A surface crowded with both acidic and basic side chains poses a difficult problem for an antibody: each charge taken out of water needs a partner, and a group that suits one residue may repel its neighbour. The site examined here, on a DUF2171 domain-containing protein from Streptomyces, was such a surface. All structures and binding outcomes described were computed, and none came from an assay.

The target sequence was: MTDERPPIGETVRDEETGRVGEVTGHHGRYVQLRPLLGGREWDAEPARLRQVSTTELLSARVAALNSLTRRTSST

The starting antibody Fv was: VH: EVQLQQSGAELVKPGASVKLSCKASGYTFTDHLMHWVKQRPGRGLEWIGRIYPEKGKVKYNLKFKSKATLTVDKPSSTAYMQLSSLTSEDSAVYYCARGAPWRFGGLAYWGQGTTLTVSS VL: QAVVTQESALTTSPGETVTLTCRSSTGAAVTLGHVNWVQEKPRHLFTGLIGGTSNRGPGVPARFSGSLIGNKAALTITGAQTEDEAIYFCALGAQDVWVFGGGTKLTVL

Binder residues are marked HC (heavy chain) or LC (light chain), unmarked residues belong to the target, and numbering is sequential along each chain. Initially, HC W102 in CDR-H3 lay against R5, P6, P7, E10, V12, L49 and Q51, while CDR-H2 engaged R29 and E45. Each mutant was made from, and compared with, the best design so far, called the reference.

The first replacement, LC L32I, altered a CDR-L1 leucine that grazed E56. The mutant was predicted to bind more weakly. It could not be placed reliably on the target, and so marginal a contact did not explain the loss.

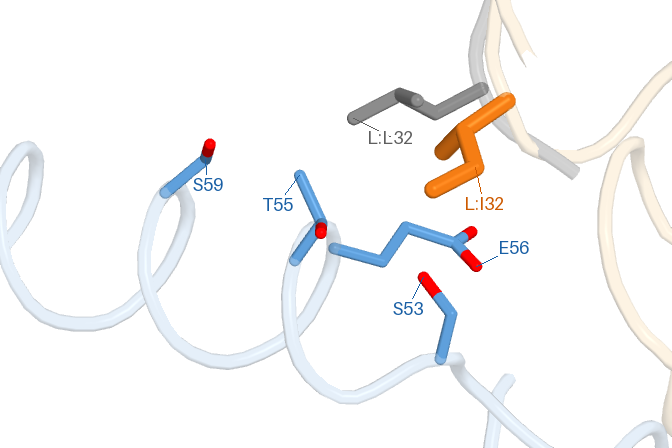
LC L32I overlaid on the reference pose near T55 and E56, with the old side chain gray, the new one orange and target residues blue. The close-ups each come from a single predicted structure, whose polar contacts are dashed; only those that persist from model to model count as bonds in the text.

In CDR-L2, LC N55L replaced an asparagine that lightly touched Q51. Predicted affinity fell. No dependable binding geometry emerged, although a hydrophobic group may have been ill suited to this polar edge.

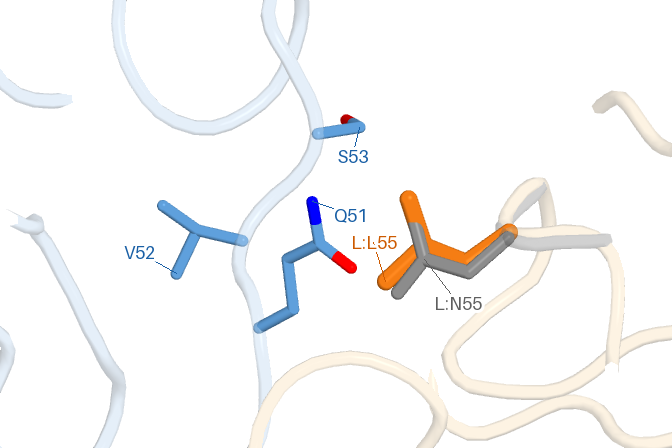
LC N55L overlaid on the reference pose near Q51, V52 and S53.

LC L32F put an aromatic ring in place of the leucine beside E56. This mutant was inferior by the score, and its placement was uncertain. Leucine was thus preferred to both hydrophobic alternatives, for no evident structural reason.

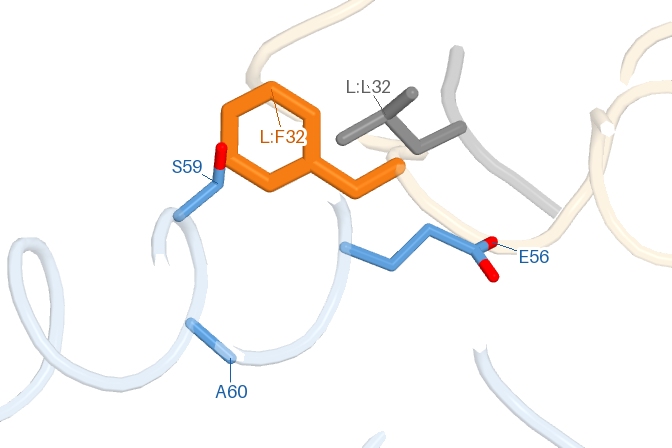
LC L32F with E56, S59 and A60.

HC D31E, HC F104L and LC D96G were introduced together. HC D31 had formed a salt bridge with R29 near the like-charged E4, HC F104 had brushed Q51, and LC D96 had brushed E15 and R50. The mutant was predicted to bind worse. Without a reliable complex, the three effects could not be separated.

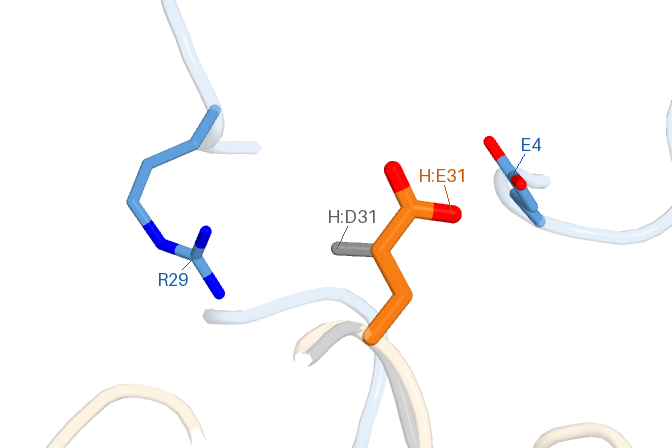
HC D31E overlaid on the reference pose near E4 and R29.

Another mutant combined HC Y52R, HC F104L and LC S54G. The CDR-H2 tyrosine had hydrogen-bonded to R29 and E45 and rested against E45 and A47, while the other two residues had grazed Q51 and S53, respectively. Predicted affinity fell, and the binding mode was unresolved. Losing the tyrosine's contacts was one possible cause.

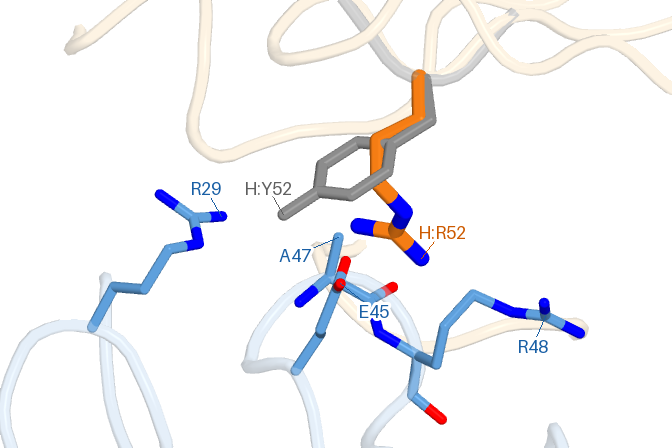
HC Y52R overlaid on the reference pose near R29, E45, A47 and R48.

HC G99E added an acidic side chain at a CDR-H3 position with no persistent target contact. The mutant was predicted to bind more tightly and became the reference. The glutamate formed a salt bridge with R50, and the Fv shifted: HC H32 met D3, HC R98 paired with D3, LC H34 hydrogen-bonded to E15, and HC D31 was no longer close to E4. Supplying a counter-charge for R50 probably favored an orientation that suited several other charges as well.

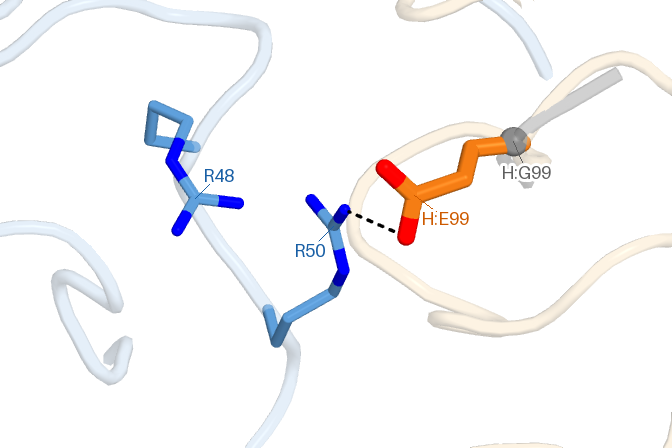
HC G99E with R48 and R50.

HC Y52L and HC E54F then changed CDR-H2. The tyrosine had hydrogen-bonded to E45 and lain against E45 and A47, and the glutamate had rested on R29. The pair was superior by the score and was carried forward. Leucine retained contact with E45, phenylalanine lay against R29, and the HC T30 backbone gained a hydrogen bond to R29, although HC K55 lost its salt bridge with E45. Aromatic rings associate well with arginine's flat, cationic end, which may have helped, but neither replacement was tested alone.

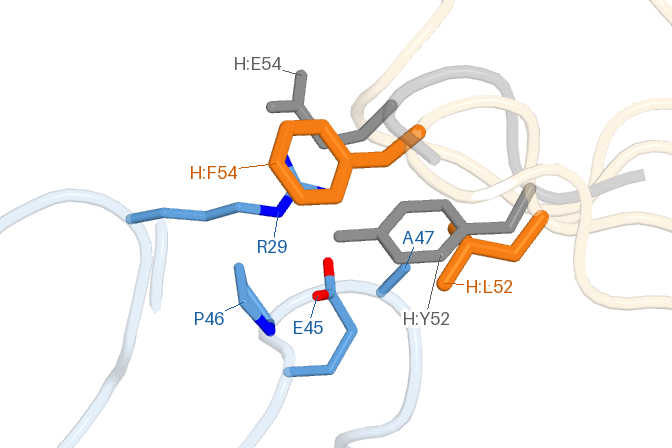
HC Y52L and HC E54F with R29, E45, P46 and A47.

HC L52G, HC F54W and HC F104Y altered the residues covering E45 and R29, along with a phenylalanine that now had no lasting contact. Predicted affinity fell sharply. Tryptophan still met R29, but neither glycine nor tyrosine engaged the target. The Fv moved, the HC T30 hydrogen bond broke, and HC W102 left V12 and Q51. Removing the leucine side chain may have withdrawn support for the wider interface.

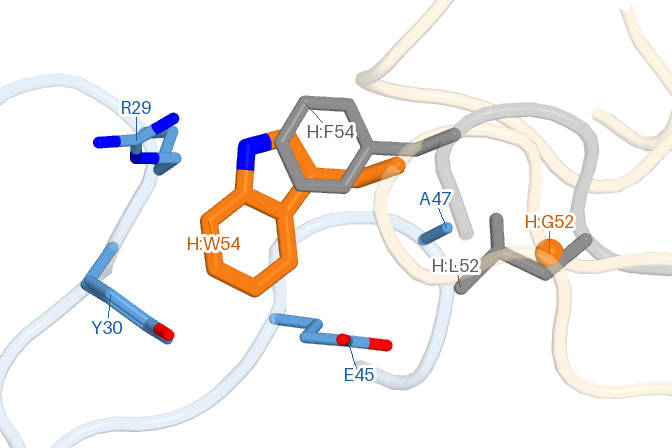
HC F54W and HC L52G with R29, Y30, E45 and A47.

The next mutant carried HC H32R, HC K57Y and HC W102K. The histidine had contacted D3, and the lysine had paired with E16. The tryptophan had nestled among R5, P6, P7, E10, V12 and Q51, with hydrogen bonds to the backbones of E4 and Q51. The mutant was predicted to bind far worse and gave no trustworthy complex. Loss of the indole was the likeliest cause, since lysine cannot offer prolines and valine a comparably broad surface, though the other replacements may have contributed.

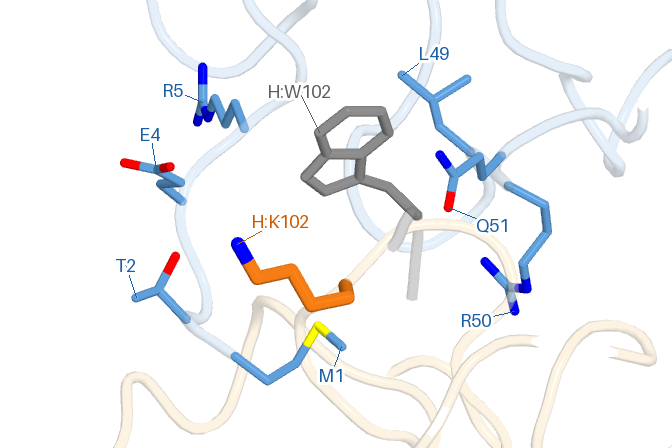
HC W102K overlaid on the reference pose near E4, R5, L49 and Q51.

HC L52R exchanged the leucine resting on E45 for a cation. It was inferior by the score. The arginine formed salt bridges with E16 and E45, and HC L33 gained contact with A47, but the arginine also pressed against R48, and HC T30 lost its bond to R29. Repulsion and the cost of desolvation plausibly outweighed the new ion pairs.

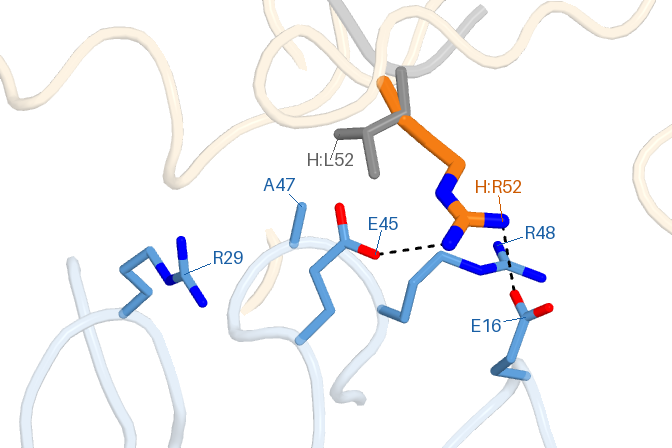
HC L52R with E16, R29, E45 and R48.

HC F54W and HC P101V replaced the ring against R29 and a CDR-H3 proline that grazed R50. Predicted affinity was essentially unchanged, and the reference was kept. Tryptophan maintained the R29 contact, valine made no stable contact, and HC L33 reached A47. Unless opposing effects cancelled, either aromatic ring was acceptable beside R29.

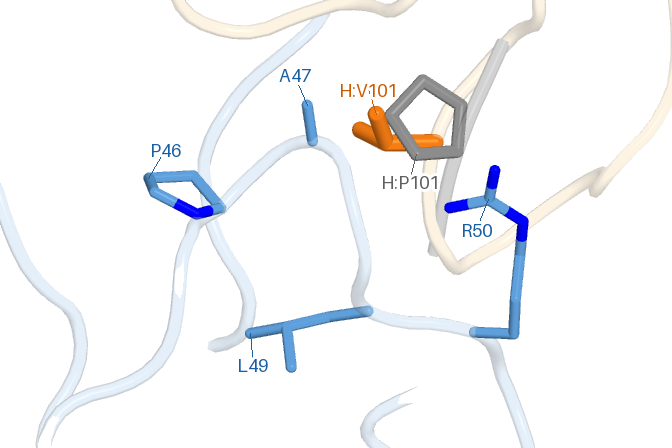
HC P101V with P46, A47, L49 and R50.

LC N55R was combined with LC D96Y. The asparagine had skimmed Q51, whereas the CDR-L3 aspartate by now formed a salt bridge with R48. The mutant was predicted to bind much more weakly. Arginine lay against Q51 and hydrogen-bonded to it, while tyrosine contacted R48 without balancing its charge. The lost ion pair probably mattered more than these additions.

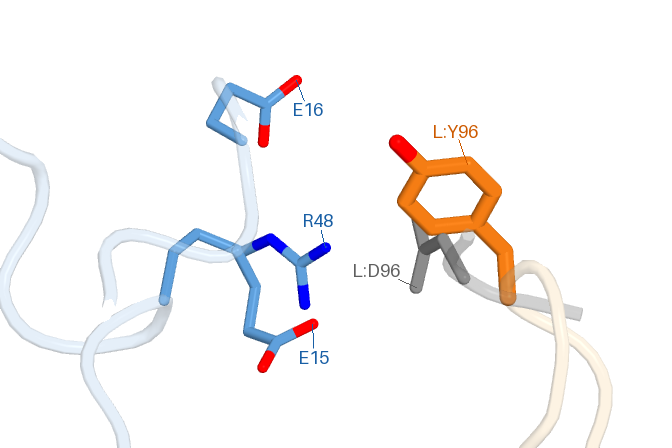
LC D96Y with E15, E16 and R48.

LC D96F changed only the aspartate paired with R48. It was far inferior by the score. The ring touched E15, R48 and R50, but R48 lost contact with HC L33 and lay near the like-charged HC K57, and HC W102 lost its hydrogen bonds to E4 and Q51. This single replacement suggested that nonpolar contact could not substitute for a carboxylate here.

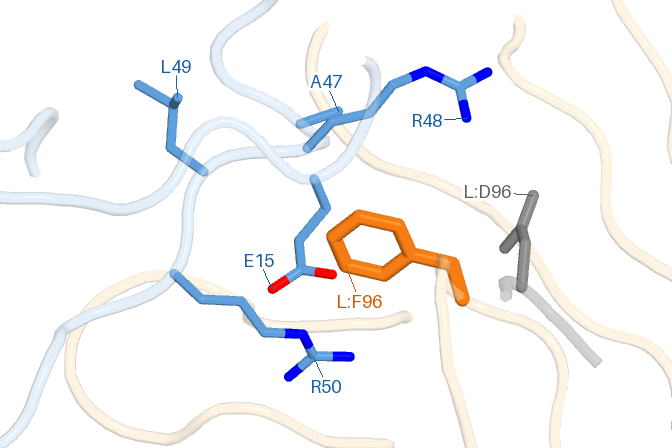
LC D96F with E15, R48 and R50, the earlier binder overlaid on the new pose.

LC N55S shortened the asparagine at the margin of Q51. The mutant was predicted to bind about as well and was not retained. Serine kept the faint contact, and HC W102 gained one with L49. Given the earlier leucine result, a small polar residue seemed adequate here.

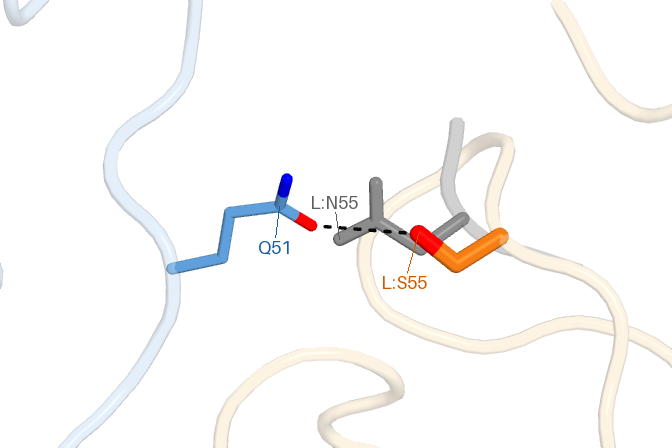
LC N55S with Q51.

HC D31R, LC R56W and LC P58F followed. The aspartate had lightly contacted R29 and A47, the arginine had no regular target partner, and the proline had lain against M1. Predicted affinity fell steeply, and no reliable arrangement was found. A cation near R29 could have been repulsive, but the two aromatic replacements in CDR-L2 could not be excluded.

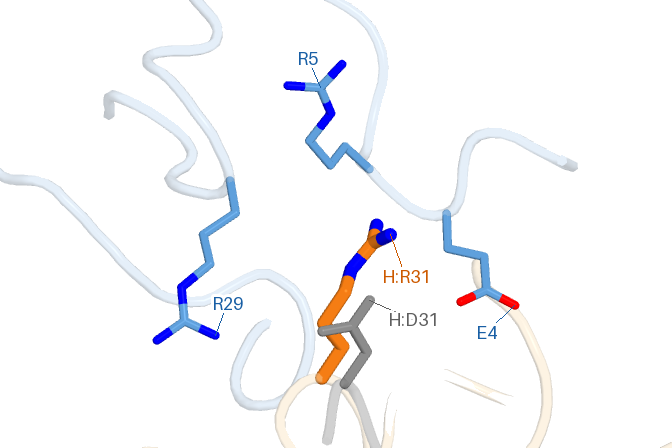
HC D31R with E4, R5 and R29.

HC K57N replaced the CDR-H2 lysine paired with E16. The mutant was comparable by the score, so the reference stood. Asparagine made no lasting contact, implying that this salt bridge contributed little, as is common for ion pairs exposed to water.

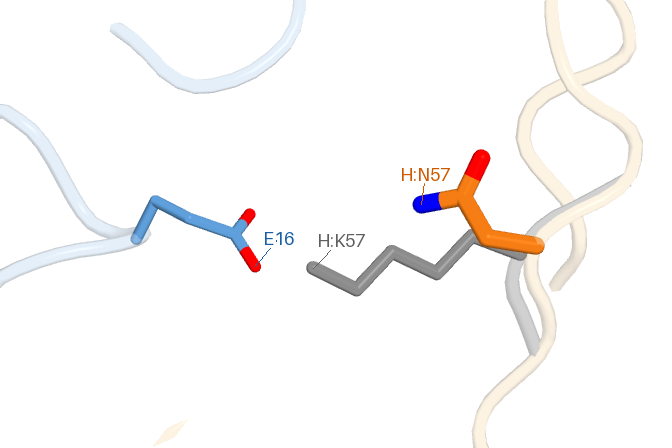
HC K57N with E16.

LC G33P, LC A94T and LC Q95R altered CDR-L1 and CDR-L3 residues that had no persistent target contacts in the reference. The mutant was predicted to bind better and became the new reference. Arginine lay along E15 and hydrogen-bonded to its backbone, and the HC F104 backbone gained a bond to R50. Only the arginine engaged the target directly, but proline and threonine may have shaped the loops, so the gain belonged to the set.

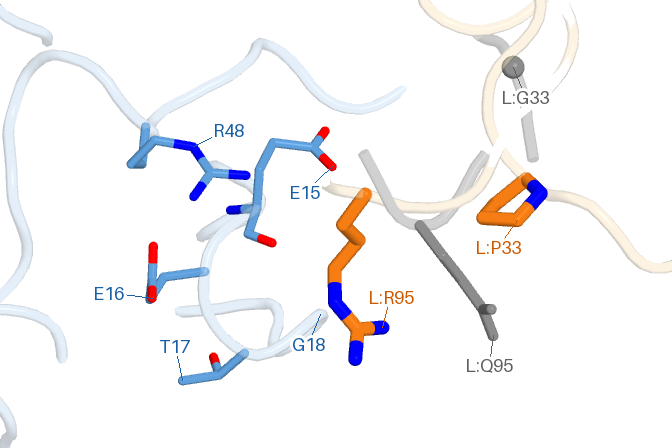
LC Q95R and LC G33P with E15, E16, T17, G18 and R48.

HC P101R, LC H34D and LC D96G were made together. The proline had contacted T2 and D3 and bonded to R50 through its backbone, the histidine had hydrogen-bonded to E15, and the aspartate had paired with R48. The mutant was predicted to bind far more weakly. Arginine lay against E4, the new aspartate paired with R50 but approached the like-charged E15, and glycine only skimmed E15 and R48. The HC G105 backbone gained a bond to R50, while HC T30 lost its bonds to R29 and HC D31 its salt bridge with R5. Losing the partner of R48 probably contributed, alongside repulsion at E15.

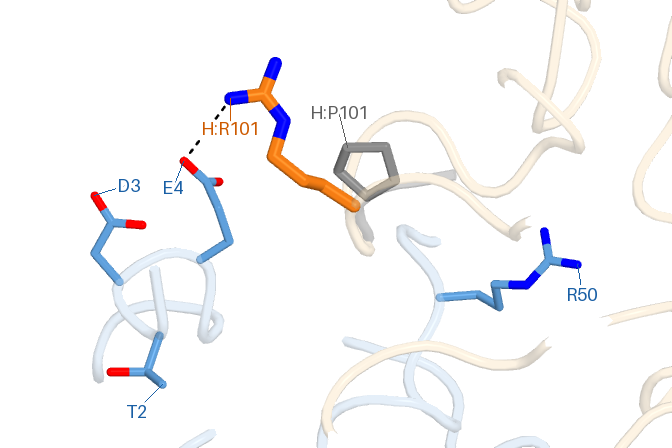
HC P101R with T2, D3, E4 and R50.

The best design overall therefore carried HC G99E, HC Y52L, HC E54F, LC G33P, LC A94T and LC Q95R. It was predicted to bind far better than the starting Fv, although its interface was modelled with only moderate confidence.

Its sequence was: VH: EVQLQQSGAELVKPGASVKLSCKASGYTFTDHLMHWVKQRPGRGLEWIGRILPFKGKVKYNLKFKSKATLTVDKPSSTAYMQLSSLTSEDSAVYYCAREAPWRFGGLAYWGQGTTLTVSS VL: QAVVTQESALTTSPGETVTLTCRSSTGAAVTLPHVNWVQEKPRHLFTGLIGGTSNRGPGVPARFSGSLIGNKAALTITGAQTEDEAIYFCALGTRDVWVFGGGTKLTVL

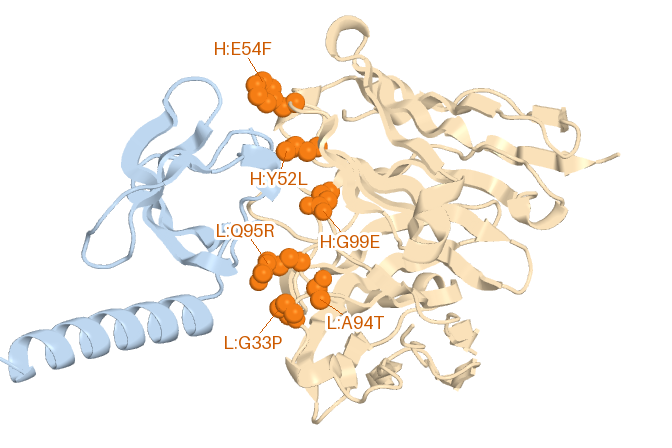
The final complex, with the target pale blue, the binder pale orange and side chains that differ from the start shown as orange spheres.

Taken together, the predictions favored a broad aromatic anchor surrounded by well-placed charges. Tryptophan at HC 102 covered the patch around P6, P7 and V12, while carboxylates at HC 99 and LC 96 met R50 and R48, the latter two preferences each being supported by a single replacement. In the final model, HC R98 and HC R103 also paired with D3 and E10, and HC D31 with R5 and R29. Evidence from combined replacements favored leucine at HC 52 against E45, an aromatic ring at HC 54 against R29, and hydrogen-bond donors at LC 34 and LC 95 facing E15.

The predictions also favored keeping leucine at LC 32 and a small polar residue at LC 55, whereas the charge at HC 57 was dispensable. They disfavored designs that gave up the tryptophan anchor or the aspartate facing R48, and those that set a new charge beside a like one on the target, even when it gained a salt bridge in doing so.